# Mutating a nanobody against a Desulfovibrio coiled coil protein

The target is a coiled coil domain-containing protein from Desulfovibrio.

Target sequence: MSDDKEKFGVHLEEQLKDWQHKLDESKSQAEKKGPDFLARYNAETEKLADLYEDVRYRLKLLRMSGGDAWSEMRVGIEKAFSELKKSVTTALEKF

Starting nanobody, numbered sequentially along its chain: EVQLVESGGGLVQAGGSLRLSCVASGIKSRRRFRAWYRQPPGNERDWVATIHKDEILYADSVKGRFTVSRDNAKNTLYLQMNSLEPEDTATYYCWDARYDIWGQGTLVTVSS

Backbone model:
Amino acid sequence: MSDDKEKFGVHLEEQLKDWQHKLDESKSQAEKKGPDFLARYNAETEKLADLYEDVRYRLKLLRMSGGDAWSEMRVGIEKAFSELKKSVTTALEKF
Amino acid sequence: EVQLVESGGGLVQAGGSLRLSCVASGIKSRRRFRAWYRQPPGNERDWVATIHKDEILYADSVKGRFTVSRDNAKNTLYLQMNSLEPEDTATYYCWDARYDIWGQGTLVTVSS
């Protein structure tokens, strides 16, 4: 049970890092393409900040909590992560 | 500056009730990710409950006995503790996820 929790948490943390790298690169590309493109990038990434914080906060709670938190929090983490994934995928497709 | 201040702890007999408050200053408590933890004497902090937006979660050990609520006008998070047991003896802390800050804690002692 705790091994599954730890693997789940590490996997999500790694995916968040990978997406952040890709979004940083997309920001650099948006800057090169001009102010209208950059404005669209900024609008899309503004809504991503709240979704990132939601997932990061849930993962932090999981790390700081014992094994009994795992079953209570897992569904909420998966839903928050799925919502973030949709938004990141959309942003990366545009940029 | 951002601060969390817990209050409402004290000595109570088993079966009794207490309500803890966590007053936030410098931030608003509305829809924010907050949690209650407790640290029994000589032990690590244990998760008690979480509130985020409309989602409230409880540790199995407190389900049905403890209730979290908030009053956004007073910038206050509450923990209502009923049917207290000696095992609930601990220093209770509130935590804000965004700023990663803790209050100073409030001691709850449940005598048998």

Every structure and binding outcome here comes from computational prediction rather than measurement.

## Trial 1: arginine 32 to aspartate, arginine 98 to lysine

Problem: Which direction does predicted binding move with these mutations?

Solution: Upward, and this variant becomes the working design. In CDR3, Lys98 still rests against target Tyr57 but lacks arginine's salt bridge to target Glu53, while the binder's Ala97 gains a backbone hydrogen bond to target Lys60. Position 32 in CDR1 has no lasting contact either way, and neither mutation can be credited alone.

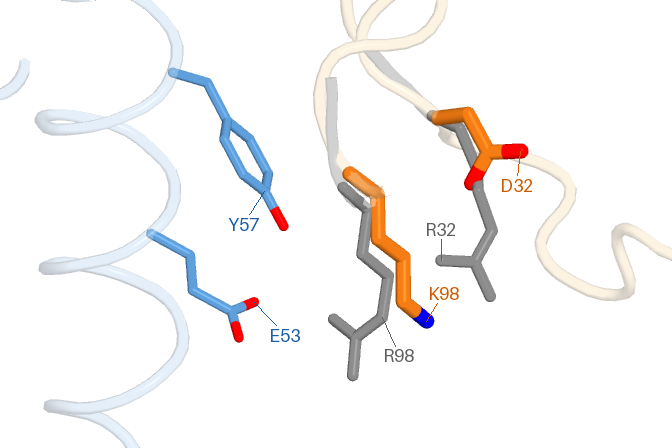
Arginine 98 to lysine and arginine 32 to aspartate, with old side chains gray, new ones orange, and target Glu53 and Tyr57 blue. These views use one predicted model apiece and draw its polar contacts as dashes; only those that persist from model to model count as bonds in the text.

## Trial 2: alanine 35 to phenylalanine, leucine 57 to lysine, alanine 97 to valine

Problem: Are these mutations tolerated without loss of affinity?

Solution: No, a large loss is predicted. The binder's Ala35 and Leu57 previously graze target Leu61 and Glu72, respectively, and Ala97 lies against target Tyr57. The variant cannot be placed reliably, so crowding where the two alanines sat is only a guess.

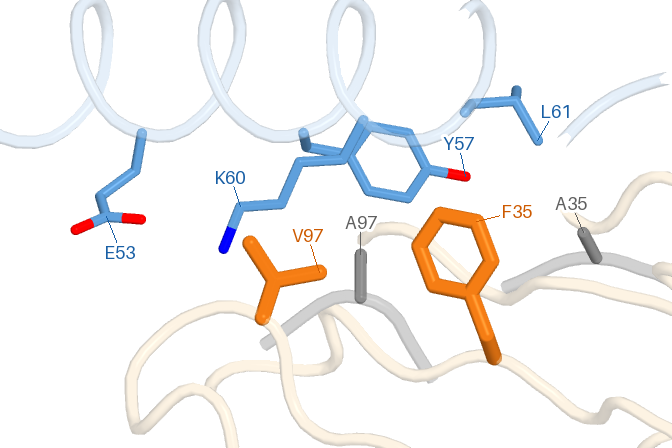
Alanine 97 to valine and alanine 35 to phenylalanine, with target Tyr57, Lys60 and Leu61.

## Trial 3: lysine 28 to threonine, histidine 52 to valine

Problem: Does this pair weaken binding?

Solution: No, it strengthens predicted binding, and both mutations are kept. In CDR2, His52 hydrogen-bonds to target Asp54, whereas Val52 leans on target Arg58. The smaller side chain may make room for the binder's Lys53, which now forms a salt bridge with target Asp54. Position 28 in CDR1 stays out of steady contact.

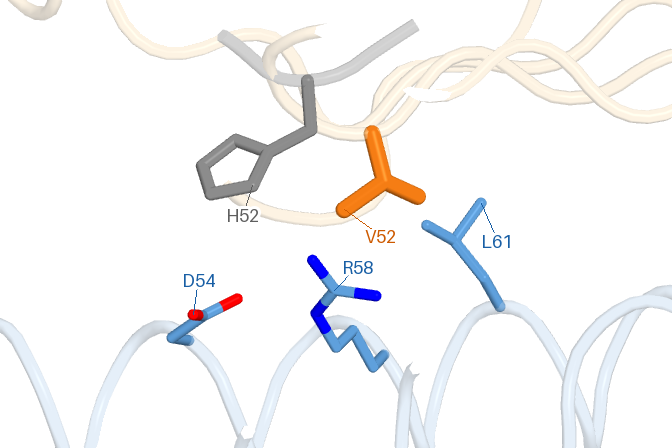
Histidine 52 to valine, with target Asp54, Arg58 and Leu61.

## Trial 4: arginine 31 to alanine, aspartate 100 to arginine

Problem: Is this variant predicted to be the better binder?

Solution: No, it is predicted worse. Ala31 gives up CDR1's salt bridges to target Asp50 and Glu53. In CDR3, Arg100 puts a positive charge beside target Lys60, formerly aspartate's salt-bridge partner. Either the lost attraction or the new repulsion could be responsible.

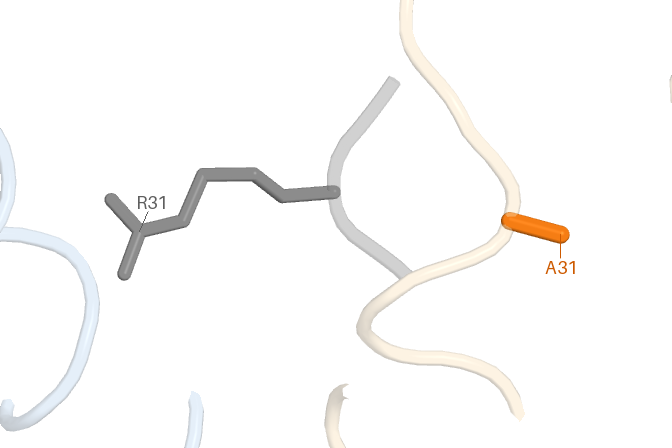
Arginine 31 to alanine, with the old binder laid onto the new pose.

## Trial 5: valine 52 to isoleucine, glutamate 55 to tyrosine

Problem: If we swap in these CDR2 mutations, does the binder hold on any differently?

Solution: Yes, its modelled hold loosens. Ile52 reaches target Leu61 as well as Arg58, but Tyr55 offers that arginine only a hydrogen bond in place of a salt bridge. The extra packing may not repay the lost charge pairing.

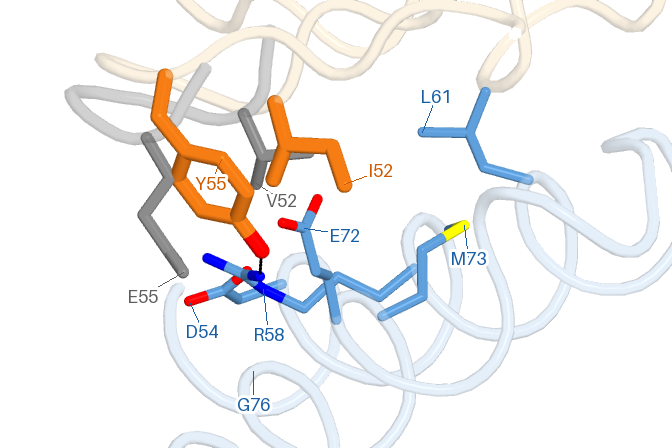
Valine 52 to isoleucine and glutamate 55 to tyrosine, with target Arg58 and Leu61.

## Trial 6: phenylalanine 33 to leucine, valine 52 to tyrosine, glutamate 55 to lysine

Problem: Which way does computed binding move with this trio?

Solution: Steeply downward, with no dependable bound structure. Leu33 removes the CDR1 ring that covers target Asp54, Tyr57 and Leu61. Tyr52 adds bulk and Lys55 reverses a charge where the binder meets target Arg58, so all three are plausible causes.

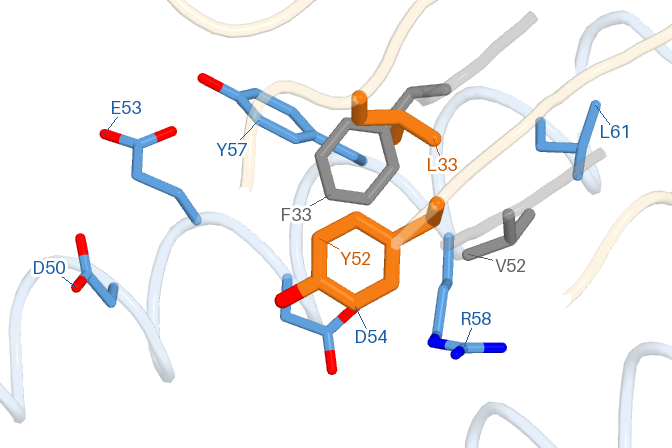
Phenylalanine 33 to leucine and valine 52 to tyrosine, with target Asp54, Tyr57, Arg58 and Leu61.

## Trial 7: arginine 34 to methionine, isoleucine 56 to leucine

Problem: Can the binder take these mutations without losing affinity?

Solution: Yes, predicted affinity even improves, and both join the working design. Position 34 in CDR1 only brushes target Leu61 before and after, and position 56 in CDR2 has no stable partner. The binder's Arg31 loses its salt bridges and Ala97 leaves target Tyr57, so the contacts do not explain the gain.

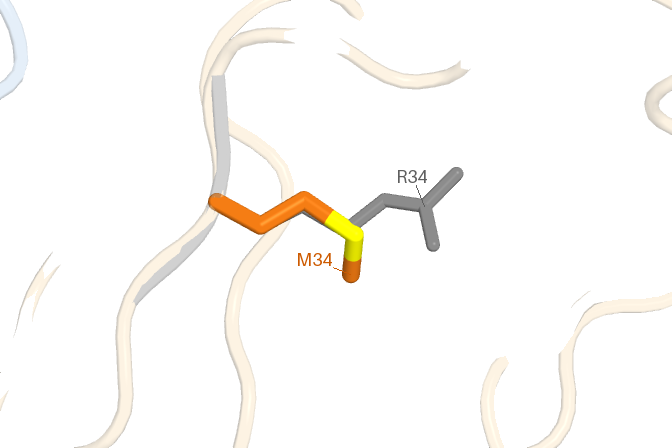
Arginine 34 to methionine in the binder.

## Trial 8: methionine 34 to arginine, threonine 50 to proline, tyrosine 58 to asparagine

Problem: Do these mutations weaken binding?

Solution: Yes, greatly, in the prediction. The binder shifts: Arg34 makes a backbone hydrogen bond to target Tyr57, while positions 33 and 50 both lose target Leu61. Asn58, like the tyrosine, merely skims target Glu72. Proline lacks a backbone amide hydrogen and may distort the start of CDR2.

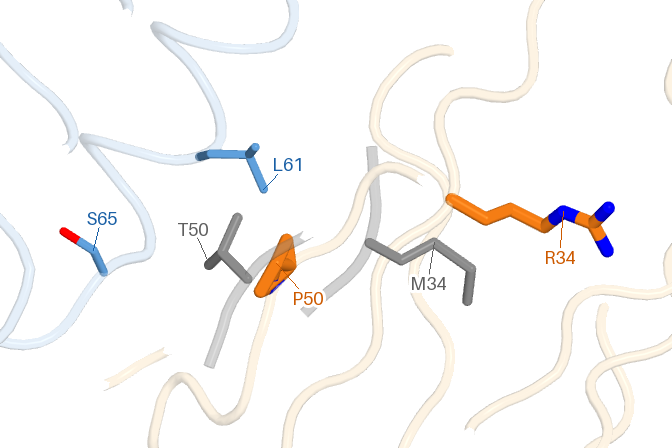
Threonine 50 to proline and methionine 34 to arginine, with target Leu61 and Ser65.

## Trial 9: threonine 50 to tryptophan, lysine 53 to tyrosine

Problem: Is this CDR2 variant expected to bind better?

Solution: No, it is expected to bind worse. Trp50 adds target Met73 to threonine's contact with Leu61, while Tyr53 touches target Asp54 without lysine's salt bridge. The binder's framework Tyr37 also loses target Ser65, suggesting that the large tryptophan disturbs its neighbours.

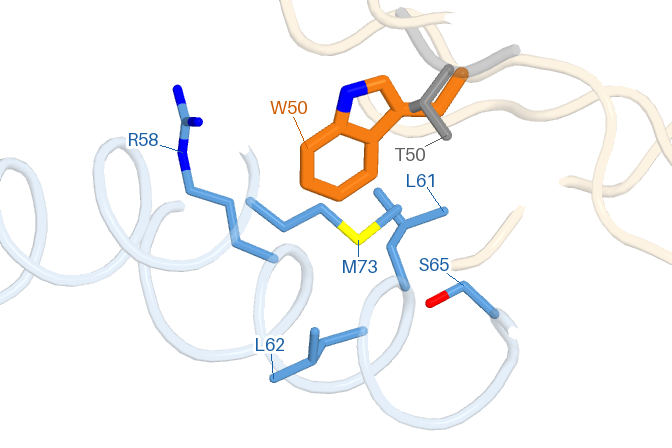
Threonine 50 to tryptophan, with target Leu61, Ser65 and Met73.

## Trial 10: arginine 30 to methionine, tyrosine 99 to arginine

Problem: With this pair swapped in, does the binder's grip change?

Solution: Not really; the predicted grip is much as before, and the working design stands. Neither loop position engages the target steadily with either side chain, which fits the outcome.

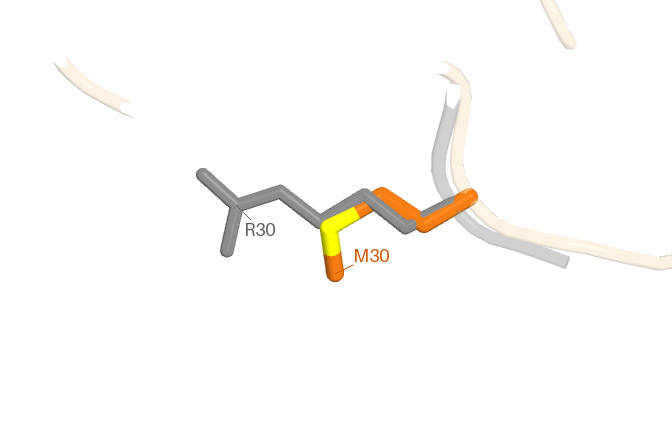
Arginine 30 to methionine in the binder.

## Trial 11: leucine 57 to glycine, lysine 98 to leucine

Problem: Where does predicted binding go with these mutations?

Solution: Nowhere; it stays about flat, and neither is kept. Gly57 gives up CDR2 packing against target Glu72 and Met73, and Leu98 retains target Tyr57 but loses the salt bridge lysine now makes to target Glu53. A new backbone hydrogen bond from the binder's Tyr58 to target Glu72 may compensate.

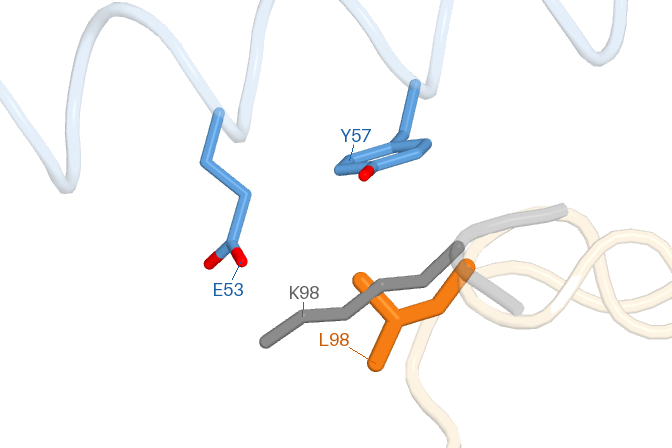
Lysine 98 to leucine, with target Glu53 and Tyr57.

## Trial 12: phenylalanine 33 to glycine, threonine 50 to isoleucine, glutamate 55 to tryptophan

Problem: Is this trio tolerated with affinity intact?

Solution: No, computed affinity falls sharply, and no trustworthy complex emerges. Glycine cannot replace Phe33's broad packing, and tryptophan cannot reproduce Glu55's salt bridge to target Arg58. Both are likely costs, though Ile50 also alters a position that touches target Leu61.

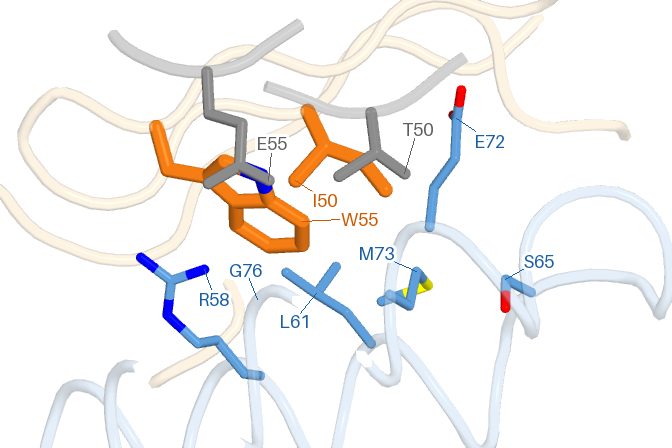
Glutamate 55 to tryptophan and threonine 50 to isoleucine, with target Arg58 and Leu61.

## Trial 13: arginine 31 to serine, phenylalanine 33 to tyrosine, valine 52 to isoleucine

Problem: Does this combination weaken binding?

Solution: No, predicted binding looks unaffected, and the working design stays. Tyr33 preserves ring packing against target Asp54, Tyr57 and Leu61 and hydrogen-bonds to that aspartate. Ile52 adds target Leu61, and position 31 has no steady contact either way. Any gain may be offset as the binder's Lys98 loses its salt bridge.

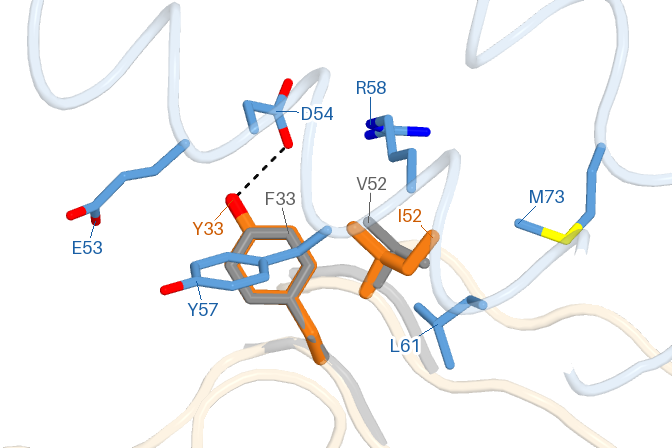
Phenylalanine 33 to tyrosine and valine 52 to isoleucine, with target Asp54, Tyr57, Arg58 and Leu61.

## Trial 14: arginine 30 to methionine, arginine 31 to serine, aspartate 54 to glutamate

Problem: Is this variant predicted to be the stronger binder?

Solution: Yes, it is predicted better, and all three mutations carry forward. None of these binder positions holds a lasting contact before or after, and the binder's Asp100 loses its salt bridge to target Lys60. The contacts leave the improvement unexplained.

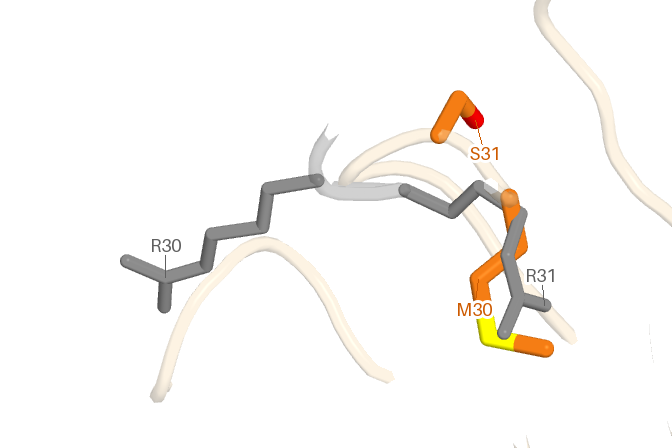
Arginine 30 to methionine and arginine 31 to serine, with the old binder laid onto the new pose.

## Trial 15: phenylalanine 33 to leucine, leucine 57 to isoleucine

Problem: If we swap these in, does the binder hold the target differently?

Solution: Yes, it loses much of its modelled hold. Leu33 keeps target Tyr57 and picks up Arg58 but abandons Glu53, Asp54 and Leu61. Ile57 keeps target Glu72 and loses Met73. Both replacements are hydrophobic, so shape probably matters here.

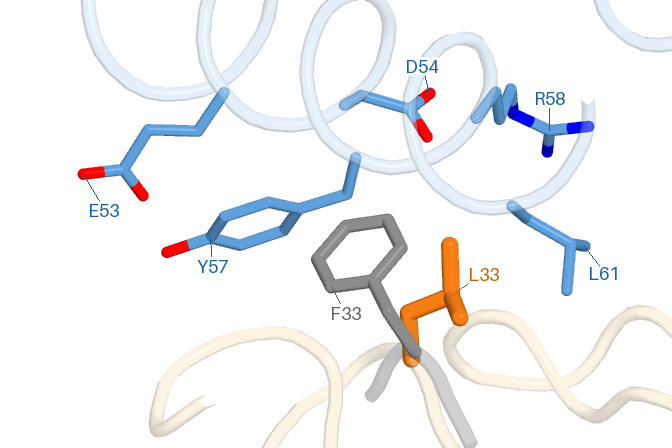
Phenylalanine 33 to leucine, with target Glu53, Asp54, Tyr57, Arg58 and Leu61.

## Trial 16: valine 52 to isoleucine, alanine 97 to leucine

Problem: Which direction does computed binding take with this pair?

Solution: Far downward. Ile52 still meets target Arg58, and Leu97 adds target Tyr57 to alanine's contacts, but the binder's Phe33 loses target Leu61. Since Ile52 also appears in the neutral trial 13, crowding by Leu97 is the likelier cause.

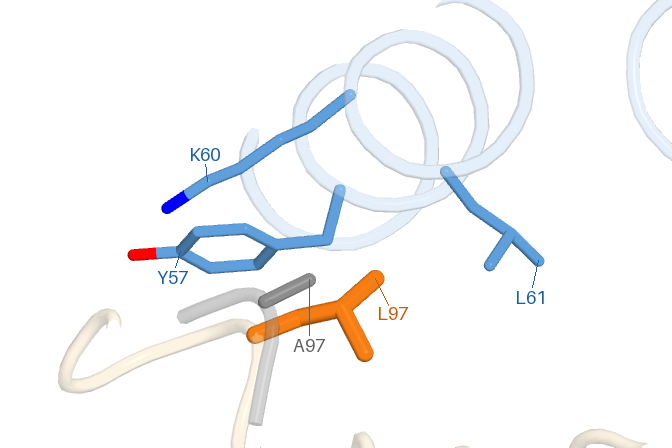
Alanine 97 to leucine, with target Tyr57, Lys60 and Leu61.

## Trial 17: methionine 34 to tryptophan, threonine 50 to tyrosine

Problem: Are these two aromatics tolerated without loss of affinity?

Solution: No, predicted affinity drops heavily. Trp34, like methionine, hardly reaches target Leu61. Tyr50 adds hydrogen bonds to the target backbone at Leu61, Met64 and Ser65, but the binder's Tyr37 loses target Ser65. As in trial 9, a large ring at position 50 may displace useful contacts.

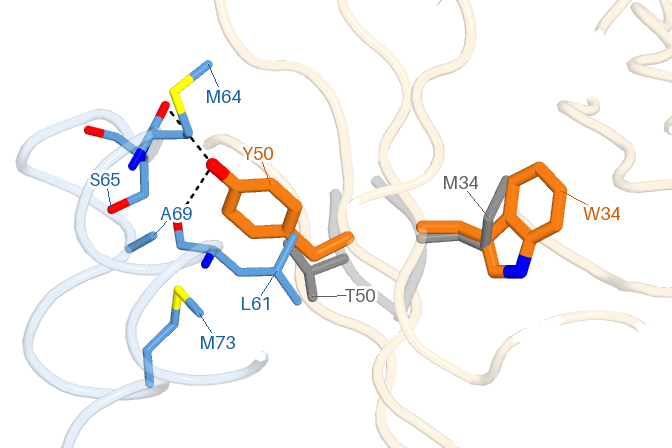
Threonine 50 to tyrosine and methionine 34 to tryptophan, with target Leu61, Met64 and Ser65.

## Trial 18: methionine 30, aspartate 32 and methionine 34, each to arginine

Problem: Does restoring these CDR1 arginines weaken binding?

Solution: Yes, it is predicted to. None gains a contact, and the binder's Phe33 and Lys98 stop packing against target Glu53. The added positive charge might unsettle the loop, though the contacts do not establish this.

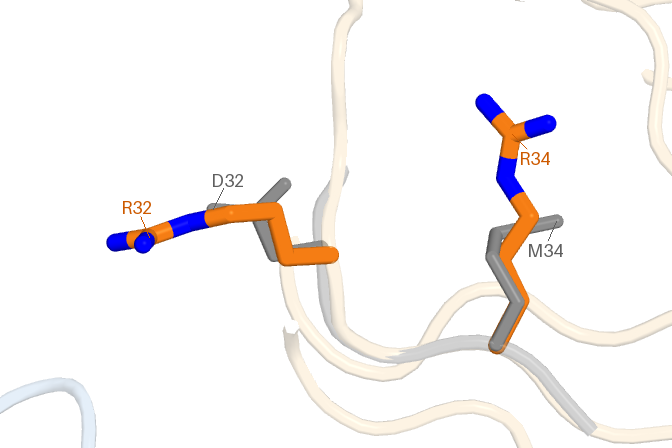
Methionine 34 to arginine and aspartate 32 to arginine in the binder.

## Trial 19: tyrosine 58 to arginine, alanine 97 to phenylalanine

Problem: Is this variant expected to be the better binder?

Solution: No, it is predicted far worse and has no reliable placement. Tyr58 in CDR2 only grazes target Glu72, whereas Ala97 nestles against target Leu61 and bonds through its backbone to target Lys60. A phenyl ring probably cannot fit there.

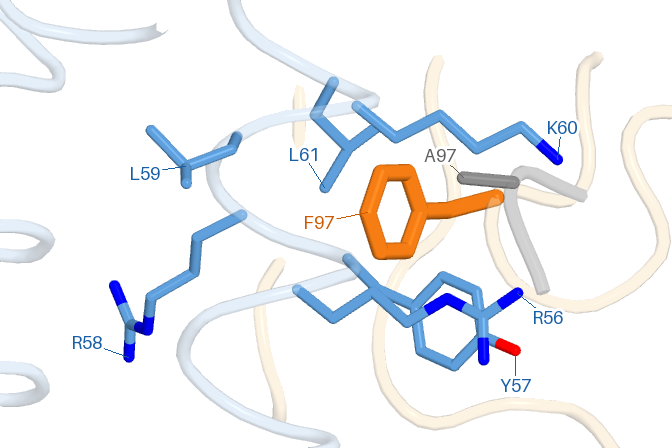
Alanine 97 to phenylalanine, laid onto the earlier design's pose, with target Tyr57, Lys60 and Leu61.

## What the target wants from a binder

The best design comes from trial 14, also carries the mutations of trials 1, 3 and 7, and is predicted to bind far better than the start.

Final sequence: EVQLVESGGGLVQAGGSLRLSCVASGITSMSDFMAWYRQPPGNERDWVATIVKEELLYADSVKGRFTVSRDNAKNTLYLQMNSLEPEDTATYYCWDAKYDIWGQGTLVTVSS

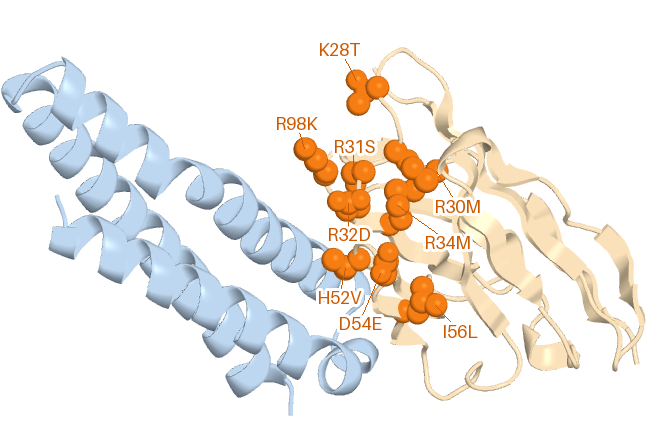
The final complex, with the target pale blue, the binder pale orange and side chains that differ from the start as orange spheres.

The predictions favor a hydrophobic, largely aromatic face against the target's helices. The binder's Phe33, Tyr37, Trp95 and Trp102 together cover target Tyr57, Leu61 and Met64, while its Trp47 lies along target Ser65, Asp68, Ala69 and Glu72. Of these binder positions only 33 is varied, and it appears to need a ring, either phenylalanine or tyrosine.

Beside that face, they favor compact residues: Ala97, Thr50 and Val52. At the rim, they favor complementary charges, with the binder's Glu55 facing target Arg58 and its Lys53 facing target Asp54. The binder's Lys63 and Lys98 also pair with target Glu72 and Glu53, although the latter bridge looks dispensable. Fewer arginines in CDR1 tend to accompany better predicted binding.

The changes to avoid are enlarging position 97, putting proline or an aromatic at 50, removing the ring at 33, and placing positive charge at 55 or 100. Every trial combines mutations, so each of these preferences remains an inference.